Designing a minibinder against RimO

The target is the MTTase N-terminal domain of the ribosomal protein uS12 methylthiotransferase RimO from Prochlorococcus marinus.

Target sequence: PSVAFAHLGCEKNRVDTEHMLGLLTEAGYSVSSDENDAAVVVVNTCSFIQDAREESVRTLIGLAEQGKELIIAGCLAQHFQEELLESIPEAKAIVGTGDYQHIVDVLKRVEA

Starting binder: PPSPKMVVSAEPKEIDGRPVLNILGLLRDPEGGRALVKITYDLETREYEWDIAYSDDPVTEDFVRRMIDMAMEKVFN

A model of the two together, with the target as the first chain:
Amino acid sequence: PSVAFAHLGCEKNRVDTEHMLGLLTEAGYSVSSDENDAAVVVVNTCSFIQDAREESVRTLIGLAEQGKELIIAGCLAQHFQEELLESIPEAKAIVGTGDYQHIVDVLKRVEA
Amino acid sequence: PPSPKMVVSAEPKEIDGRPVLNILGLLRDPEGGRALVKITYDLETREYEWDIAYSDDPVTEDFVRRMIDMAMEKVFN
Repeated sequence: PSVAFAHLGCEKNRVDTEHMLGLLTEAGYSVSSDENDAAVVVVNTCSFIQDAREESVRTLIGLAEQGKELIIAGCLAQHFQEELLESIPEAKAIVGTGDYQHIVDVLKRVEA
Repeated sequence: PPSPKMVVSAEPKEIDGRPVLNILGLLRDPEGGRALVKITYDLETREYEWDIAYSDDPVTEDFVRRMIDMAMEKVFN
């Protein structure tokens, strides 16, 4: 199985991205940085500054317009939670800053 | 028509000695249209400008004003 992964924003979230990528690879996923390679995209977002929030939201909208299903992770996801799901219904799941260890279970649920 | 949905960011700043609120707002209508709007709102004069970062449909000034109201309440209340 394959999934695309987008890391947006700050170095503060880099370690979390590396942990999620490791978990996905250990679970047997082929992980690509190219959204054309998968129907589901995990987006690790950053909300540290306004420019990062803008980049995160623009990227989410762009992927949604391409027909991708989204898993939104990181600080933006933690801050907005259900409000974000209502605003971007192509997002099928939220993974907050305390929940990265569950990324594989979340992805399997989205794919079911 | 798109209506305000989410204040993505609202940051007080000072530009040339004037206090402003920089707002990034997401608007959505029930039929799926979206807009991402960047607003600069002068806190002393109550004048504002906006720029469209993304939009499926035209953004009306009424919806920009409603976005400002939401952001003001969020930041100052």

All structures and binding outcomes here are computed, and none has been checked by experiment.

1. What happens when the starting binder, the first parent, takes Leu26 to Ser and Leu36 to His? Prediction: binding is greatly reduced, and the parent stays. On neighboring strands, Leu36 rests against target Val57 and Leu26 grazes target Ile61 and Ser87. The mutant cannot be placed reliably. Polar side chains probably suit this largely hydrophobic patch poorly, though the substitutions cannot be judged separately.

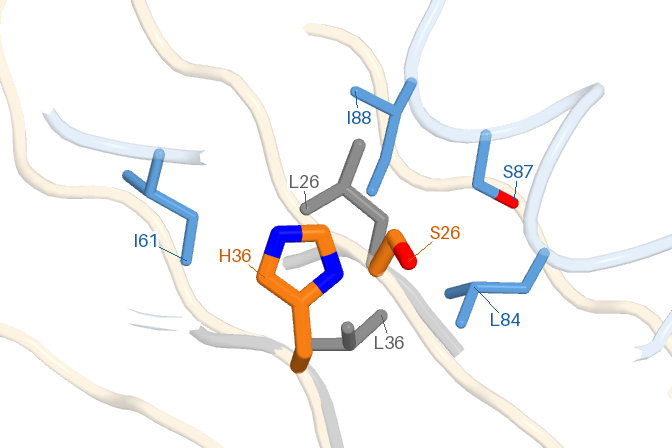
Leu26 to Ser and Leu36 to His (old side chains gray, new orange) with target Ile61, Leu84, Ser87 and Ile88 (blue), the parent overlaid on the mutant's pose. The close-ups each come from a single predicted structure, whose polar contacts are dashed; only those that persist from model to model count as bonds in the text.

2. How do Lys5 to Leu and Lys13 to Glu, both on strand 1, fare? Prediction: the mutant comes out slightly behind and is dropped. Binder Lys5 only brushes target Glu83, and Leu5 finds no lasting partner, nor does either residue at position 13. The small cost may be indirect, as binder Arg34 loses its salt bridge to target Glu65.

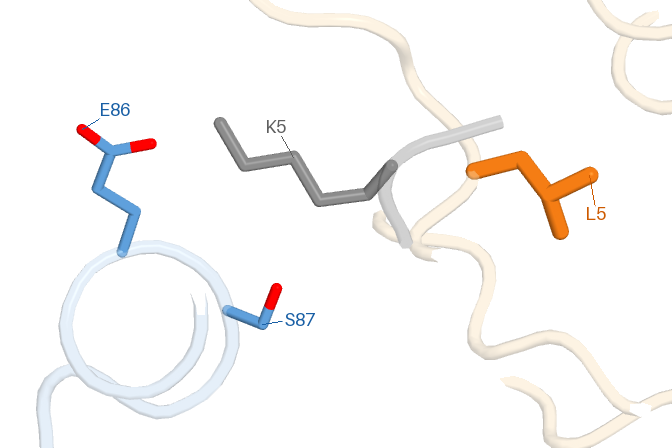
Lys5 to Leu, with target Glu86 and Ser87.

3. What follows from Met6 to Tyr, Arg28 to Ser and Asp56 to Lys? Prediction: affinity is lower, so the parent stands. On strand 1, Tyr6 gives up methionine's packing against target Phe80, Glu83 and Leu84. On strand 2, Ser28 holds target Ser87 but loses Pro89. In a loop, Lys56 turns a repulsion with target Glu65 into a salt bridge, apparently too little compensation.

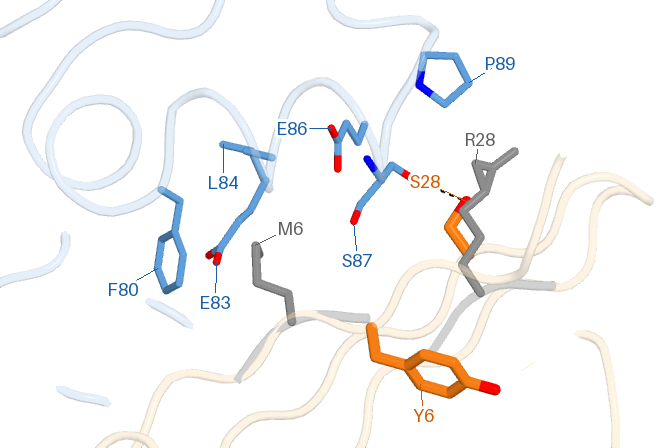
Met6 to Tyr and Arg28 to Ser, with target Phe80, Glu83, Leu84, Ser87 and Pro89.

4. What about Lys5 to His with Tyr54 to Met? Prediction: binding is essentially unchanged, and neither is kept. Binder His5 lies against target Glu86 and hydrogen-bonds to Ser87. On strand 4, Met54 retains tyrosine's contact with target Ile61 and adds Arg58. Losing the salt bridge from binder Arg34 to target Glu65 may offset these gains.

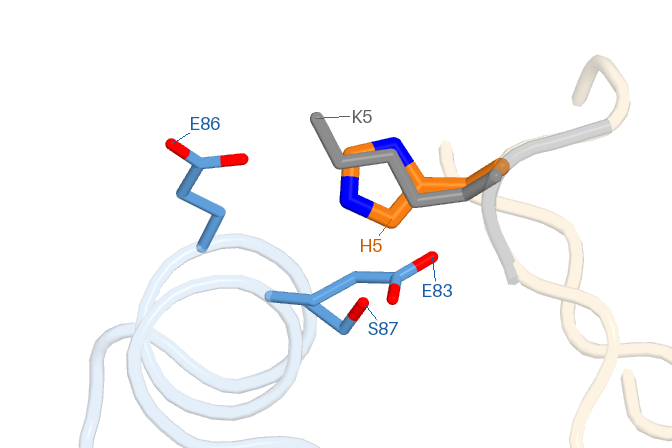
Lys5 to His, with target Glu83, Glu86 and Ser87.

5. How does the binder respond to Lys13 to Arg and Ala53 to Asp? Prediction: the pair is neutral, and the parent remains. Binder Arg13 just reaches target Gln50. On strand 4, Asp53 forms a salt bridge with target Arg58, which alanine only skimmed. Meanwhile binder Val8 and Leu24 lose contacts with target Arg53, so the changes may cancel.

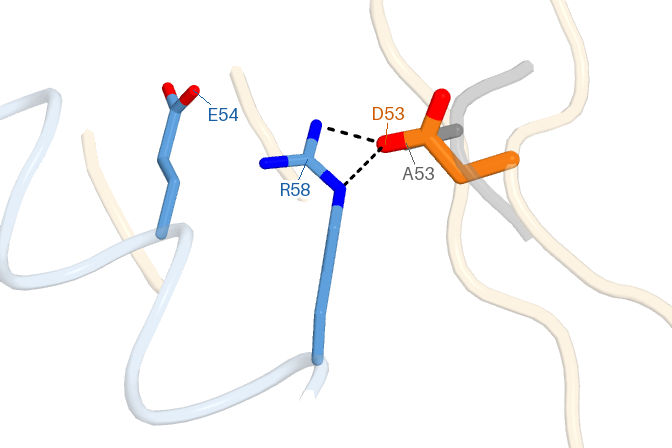
Ala53 to Asp, with target Glu54 and Arg58.

6. What do Val7 to Met and Arg34 to Tyr do? Prediction: binding is slightly improved, and this mutant becomes the parent. Where Val7 grazed target Phe80, Met7 covers Phe80, Glu83, Leu84 and Ser87, taking over from binder Met6. On strand 3, Tyr34 trades salt bridges with target Glu65 and Glu90 for packing against Ile61, Glu65 and Ile88 and a hydrogen bond to Glu90. Broader nonpolar contact at either position could explain the gain.

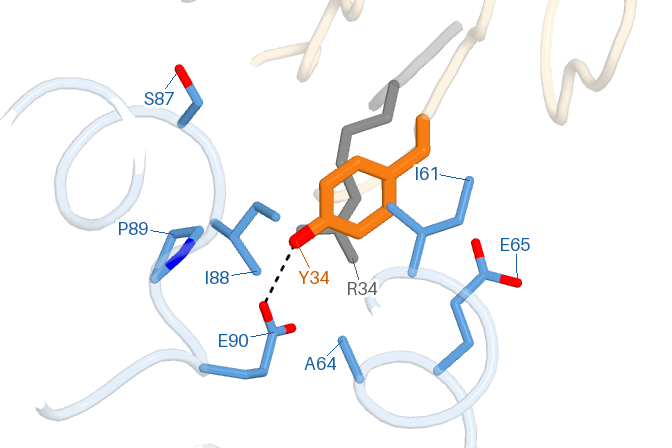
Arg34 to Tyr, with target Ile61, Glu65, Ile88 and Glu90.

7. Where do Leu24 to Asn and Tyr34 to Phe lead? Prediction: the mutant is strongly disfavored and is discarded. In the parent, Leu24 on strand 2 lies against target Arg53 and Glu54, whose side chains have nonpolar stems. Asparagine is a polar substitute, and Phe34 lacks the hydroxyl that bonds to target Glu90. Either could matter, but no dependable bound arrangement emerges.

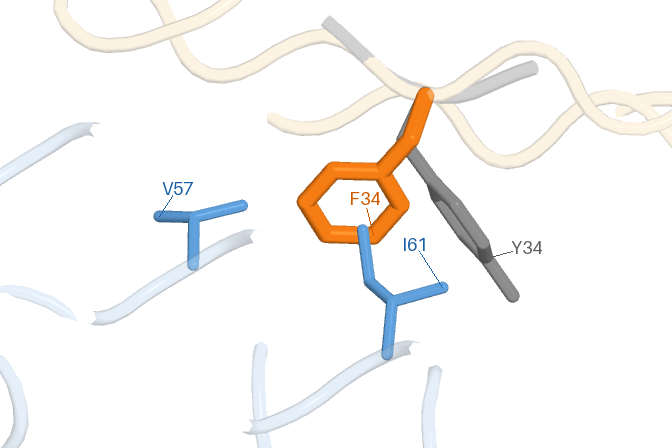
Tyr34 to Phe, with target Val57 and Ile61, the parent overlaid on the mutant's pose.

8. What comes of Trp50 to Tyr and Ala53 to Ser, both on strand 4? Prediction: affinity is higher, and both are carried forward. Binder Ser53 keeps alanine's backbone hydrogen bond to target Arg58 and adds packing and a hydrogen bond to Glu54. A small hydroxyl seems to suit this charged spot. Binder position 50 has no stable target contact before or after, though it could contribute indirectly.

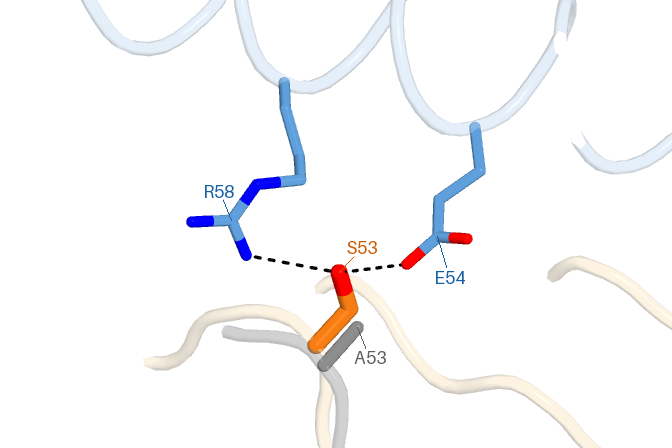
Ala53 to Ser, with target Glu54 and Arg58.

9. What if Pro2 to Asn accompanies Lys5 to Arg? Prediction: the mutant finishes level with the parent, which stays. Binder position 2, in a loop, has no regular partner either way. Arg5 keeps lysine's positive charge and, like it, only skims target Glu86 and Ser87, consistent with a neutral exchange.

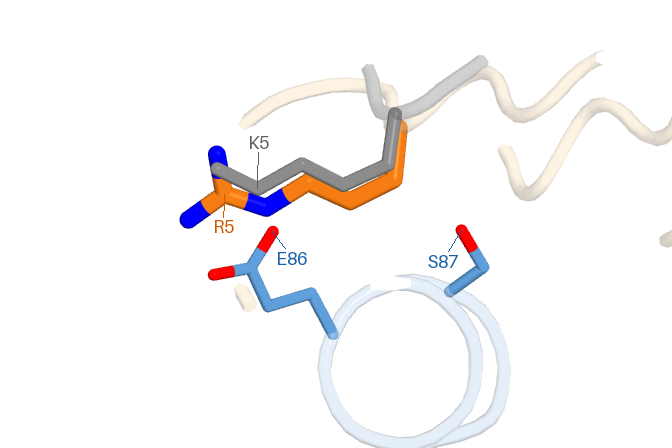
Lys5 to Arg, with target Glu86 and Ser87.

10. How does strand 1 take Met7 to Glu and Val8 to Met? Prediction: the pair is highly deleterious and is dropped. The mutant has no convincing placement. Binder Met7 sat against target Phe80, Leu84 and Glu83, so glutamate would plausibly bury a charge beside a like charge. Binder Val8 only brushed target Phe80, but its replacement may share the blame.

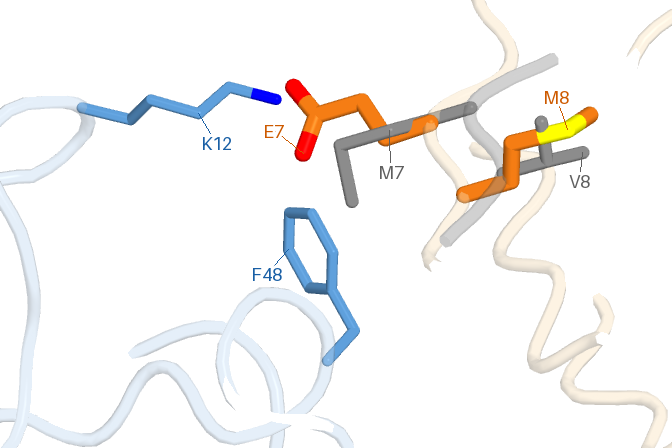
Met7 to Glu and Val8 to Met, with target Lys12 and Phe48, the parent overlaid on the mutant's pose.

11. What is the effect of Leu24 to Tyr with Lys74 to Tyr? Prediction: affinity is far lower, and the parent is retained. Tyrosine may be too bulky where Leu24 meets target Arg53 and Glu54. On the binder's helix, it also cannot reproduce the salt bridge from Lys74 to target Glu83. How this mutant would sit on the target is uncertain.

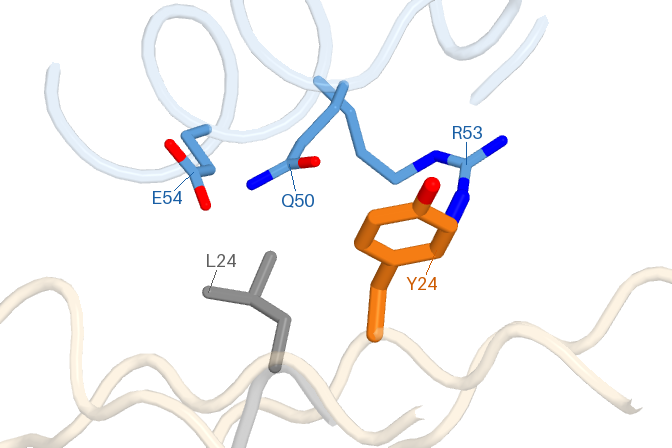
Leu24 to Tyr, with target Gln50, Arg53 and Glu54.

12. How do Met6 to Leu, Met7 to Val and Tyr34 to Arg perform together? Prediction: the mutant comes out behind and is not kept. Binder Leu6 takes over target Phe80, Glu83 and Leu84, while Val7 hardly reaches Phe80. Binder Arg34 regains salt bridges to target Glu65 and Glu90 but loses the ring's packing. This resembles the starting interface, suggesting that Met7 and Tyr34 together fit better.

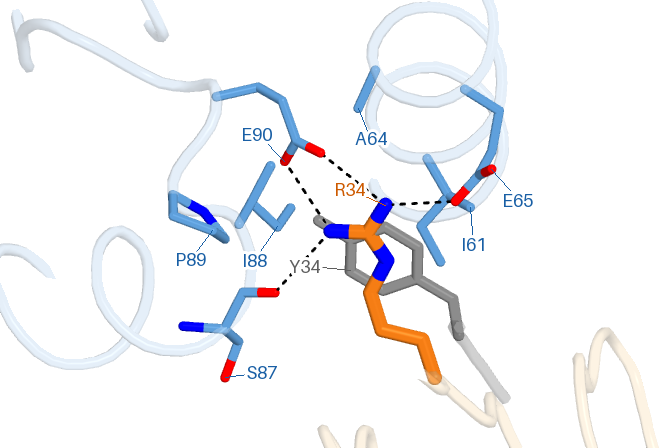
Tyr34 to Arg, with target Ile61, Glu65, Ser87, Ile88 and Glu90.

13. What results from Leu24 to Gln and Lys38 to Tyr? Prediction: binding is sharply reduced, and the parent stands. The mutant's position is unreliable. Glutamine makes Leu24's contact with target Arg53 and Glu54 polar, and strand 3 loses the charge that paired Lys38 with target Glu54. Asparagine, tyrosine and glutamine at binder position 24 all accompany large losses, which implicates the leucine without isolating it.

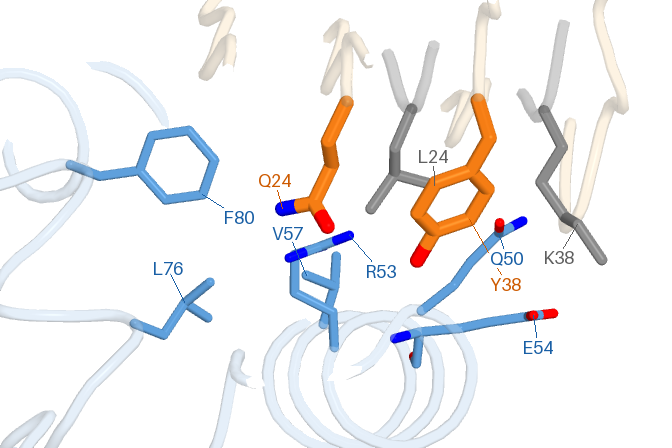
Leu24 to Gln and Lys38 to Tyr, with target Gln50, Arg53, Glu54 and Val57.

14. What do Lys5 to Arg, Ser9 to Met and Lys13 to Asp bring to strand 1? Prediction: the set is beneficial and gives the new parent. Binder Met9 exchanges serine's hydrogen bonds to target Gln50 and Arg53 for packing across Arg53 and Val57, while still meeting Phe80. Binder Arg5 now forms a salt bridge with target Glu86, and position 13 stays unengaged. Since Arg5 was neutral in mutant 9, Met9's hydrophobic reach is a plausible but unproven explanation.

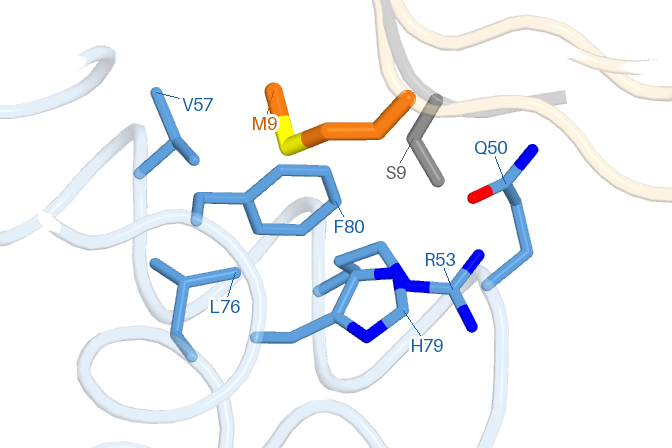
Ser9 to Met, with target Gln50, Arg53, Val57 and Phe80.

15. What happens with Arg28 to His and Tyr34 to His? Prediction: the mutant is disfavored and is set aside. Binder His28 touches target Ser87 and Pro89 but lacks arginine's salt bridge to Glu90. Binder His34 keeps target Ile61 while losing Glu65, Ile88 and Glu90. Histidine may be too short to span this patch.

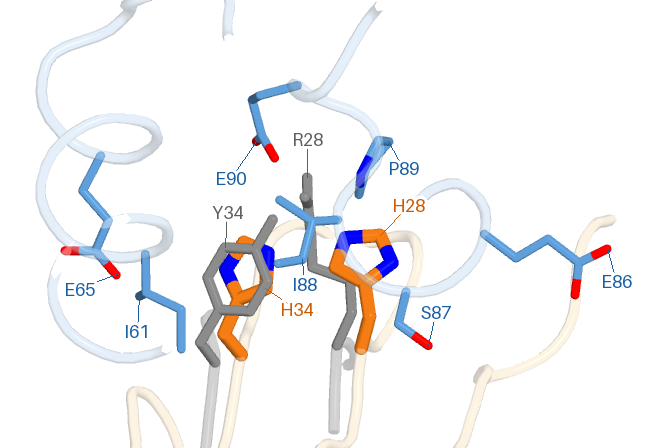
Arg28 to His and Tyr34 to His, with target Ile61, Glu65, Ile88, Pro89 and Glu90.

16. How do Asp56 to Ser and Glu61 to Asp compare with the parent? Prediction: binding is about the same, and neither is adopted. Binder Ser56 replaces the like-charge approach to target Glu65 with a hydrogen bond, while binder position 61, on the helix, stays out of contact. The relief may be balanced by binder Ser53 losing its hydrogen bonds to target Arg58.

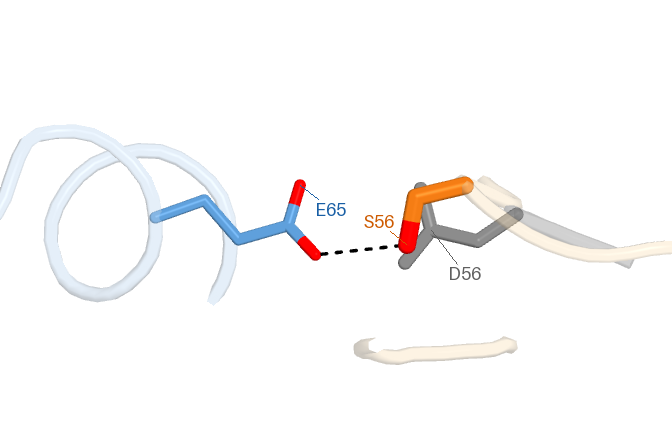
Asp56 to Ser, with target Glu65.

17. What about Val8 to Tyr, Asn22 to Met and Tyr34 to Arg? Prediction: the mutant falls far behind, and the parent remains. Binder Tyr8 grazes target Phe80 as valine did, and Met22 on strand 2 meets target Gln50 more fully. Binder Arg34 holds target Ile61 and Glu90 but loses Glu65 and Ile88. Binder Arg5 and Met7 also shed contacts, though these changes do not clearly explain so large a drop.

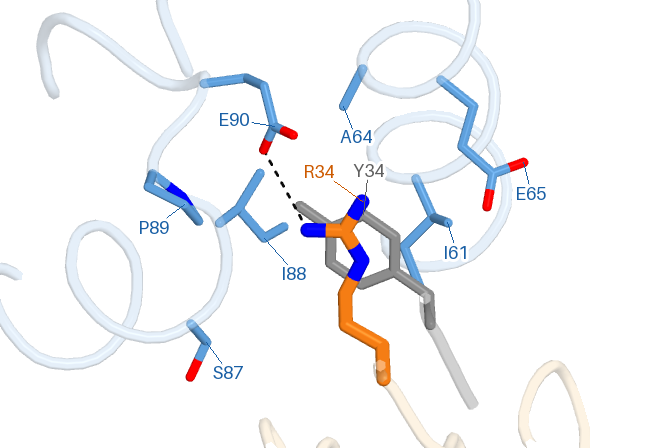
Tyr34 to Arg, with target Ile61, Glu65, Ile88 and Glu90.

18. What do Asp62 to Ala and Met72 to Glu do on the binder's helix? Prediction: they are neutral and are not retained. Neither position engages the target before or after, which probably explains why altering their charge matters little.

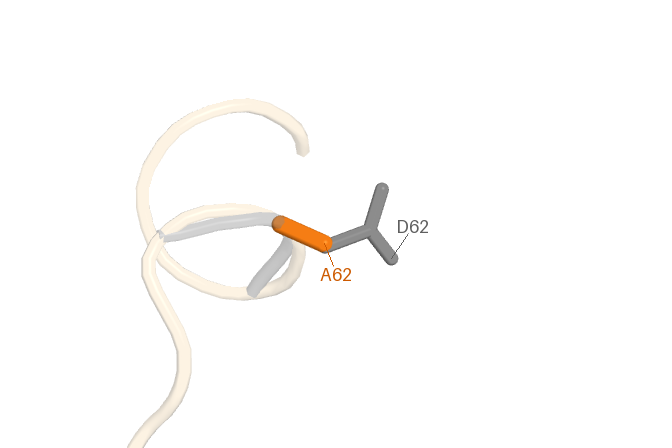
Asp62 to Ala, with no target residue near enough to show.

The best design overall is mutant 14, whose predicted binding is much improved over the start, with moderate confidence in the modeled interface. It carries Lys5 to Arg, Val7 to Met, Ser9 to Met, Lys13 to Asp, Arg34 to Tyr, Trp50 to Tyr and Ala53 to Ser.

Final binder: PPSPRMMVMAEPDEIDGRPVLNILGLLRDPEGGYALVKITYDLETREYEYDISYSDDPVTEDFVRRMIDMAMEKVFN

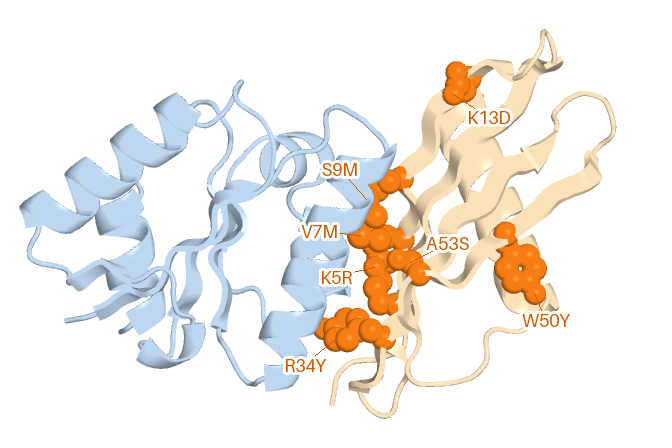
The final complex, with the target pale blue, the binder pale orange and side chains that differ from the start as orange spheres.

The predictions favor a binder sheet that lays nonpolar side chains across the target's helices. Flexible methionines at binder positions 7 and 9 cover target Phe80, Leu84 and Val57. Leucines at 24, 26 and 36 cover target Arg53, Glu54, Val57, Arg58 and Ile88. Tyrosine at 34 offers both a ring for target Ile61 and Ile88 and a hydroxyl for Glu90, while a large side chain at 54 also meets target Ile61.

Around this core, the favored design has a small hydrogen-bonding serine at 53 for target Glu54 and Arg58. It also matches charges: binder Arg5, Arg28, Lys38 and Lys74 pair with target Glu86, Glu90, Glu54 and Glu83, respectively, and binder Glu11 pairs with target Arg53.

The calculations disfavor mutants that put polar or charged residues at binder positions 7, 24, 26 or 36, or that replace Tyr34, although these substitutions always come with others. They also give no reason to trade core packing for an extra salt bridge at the rim.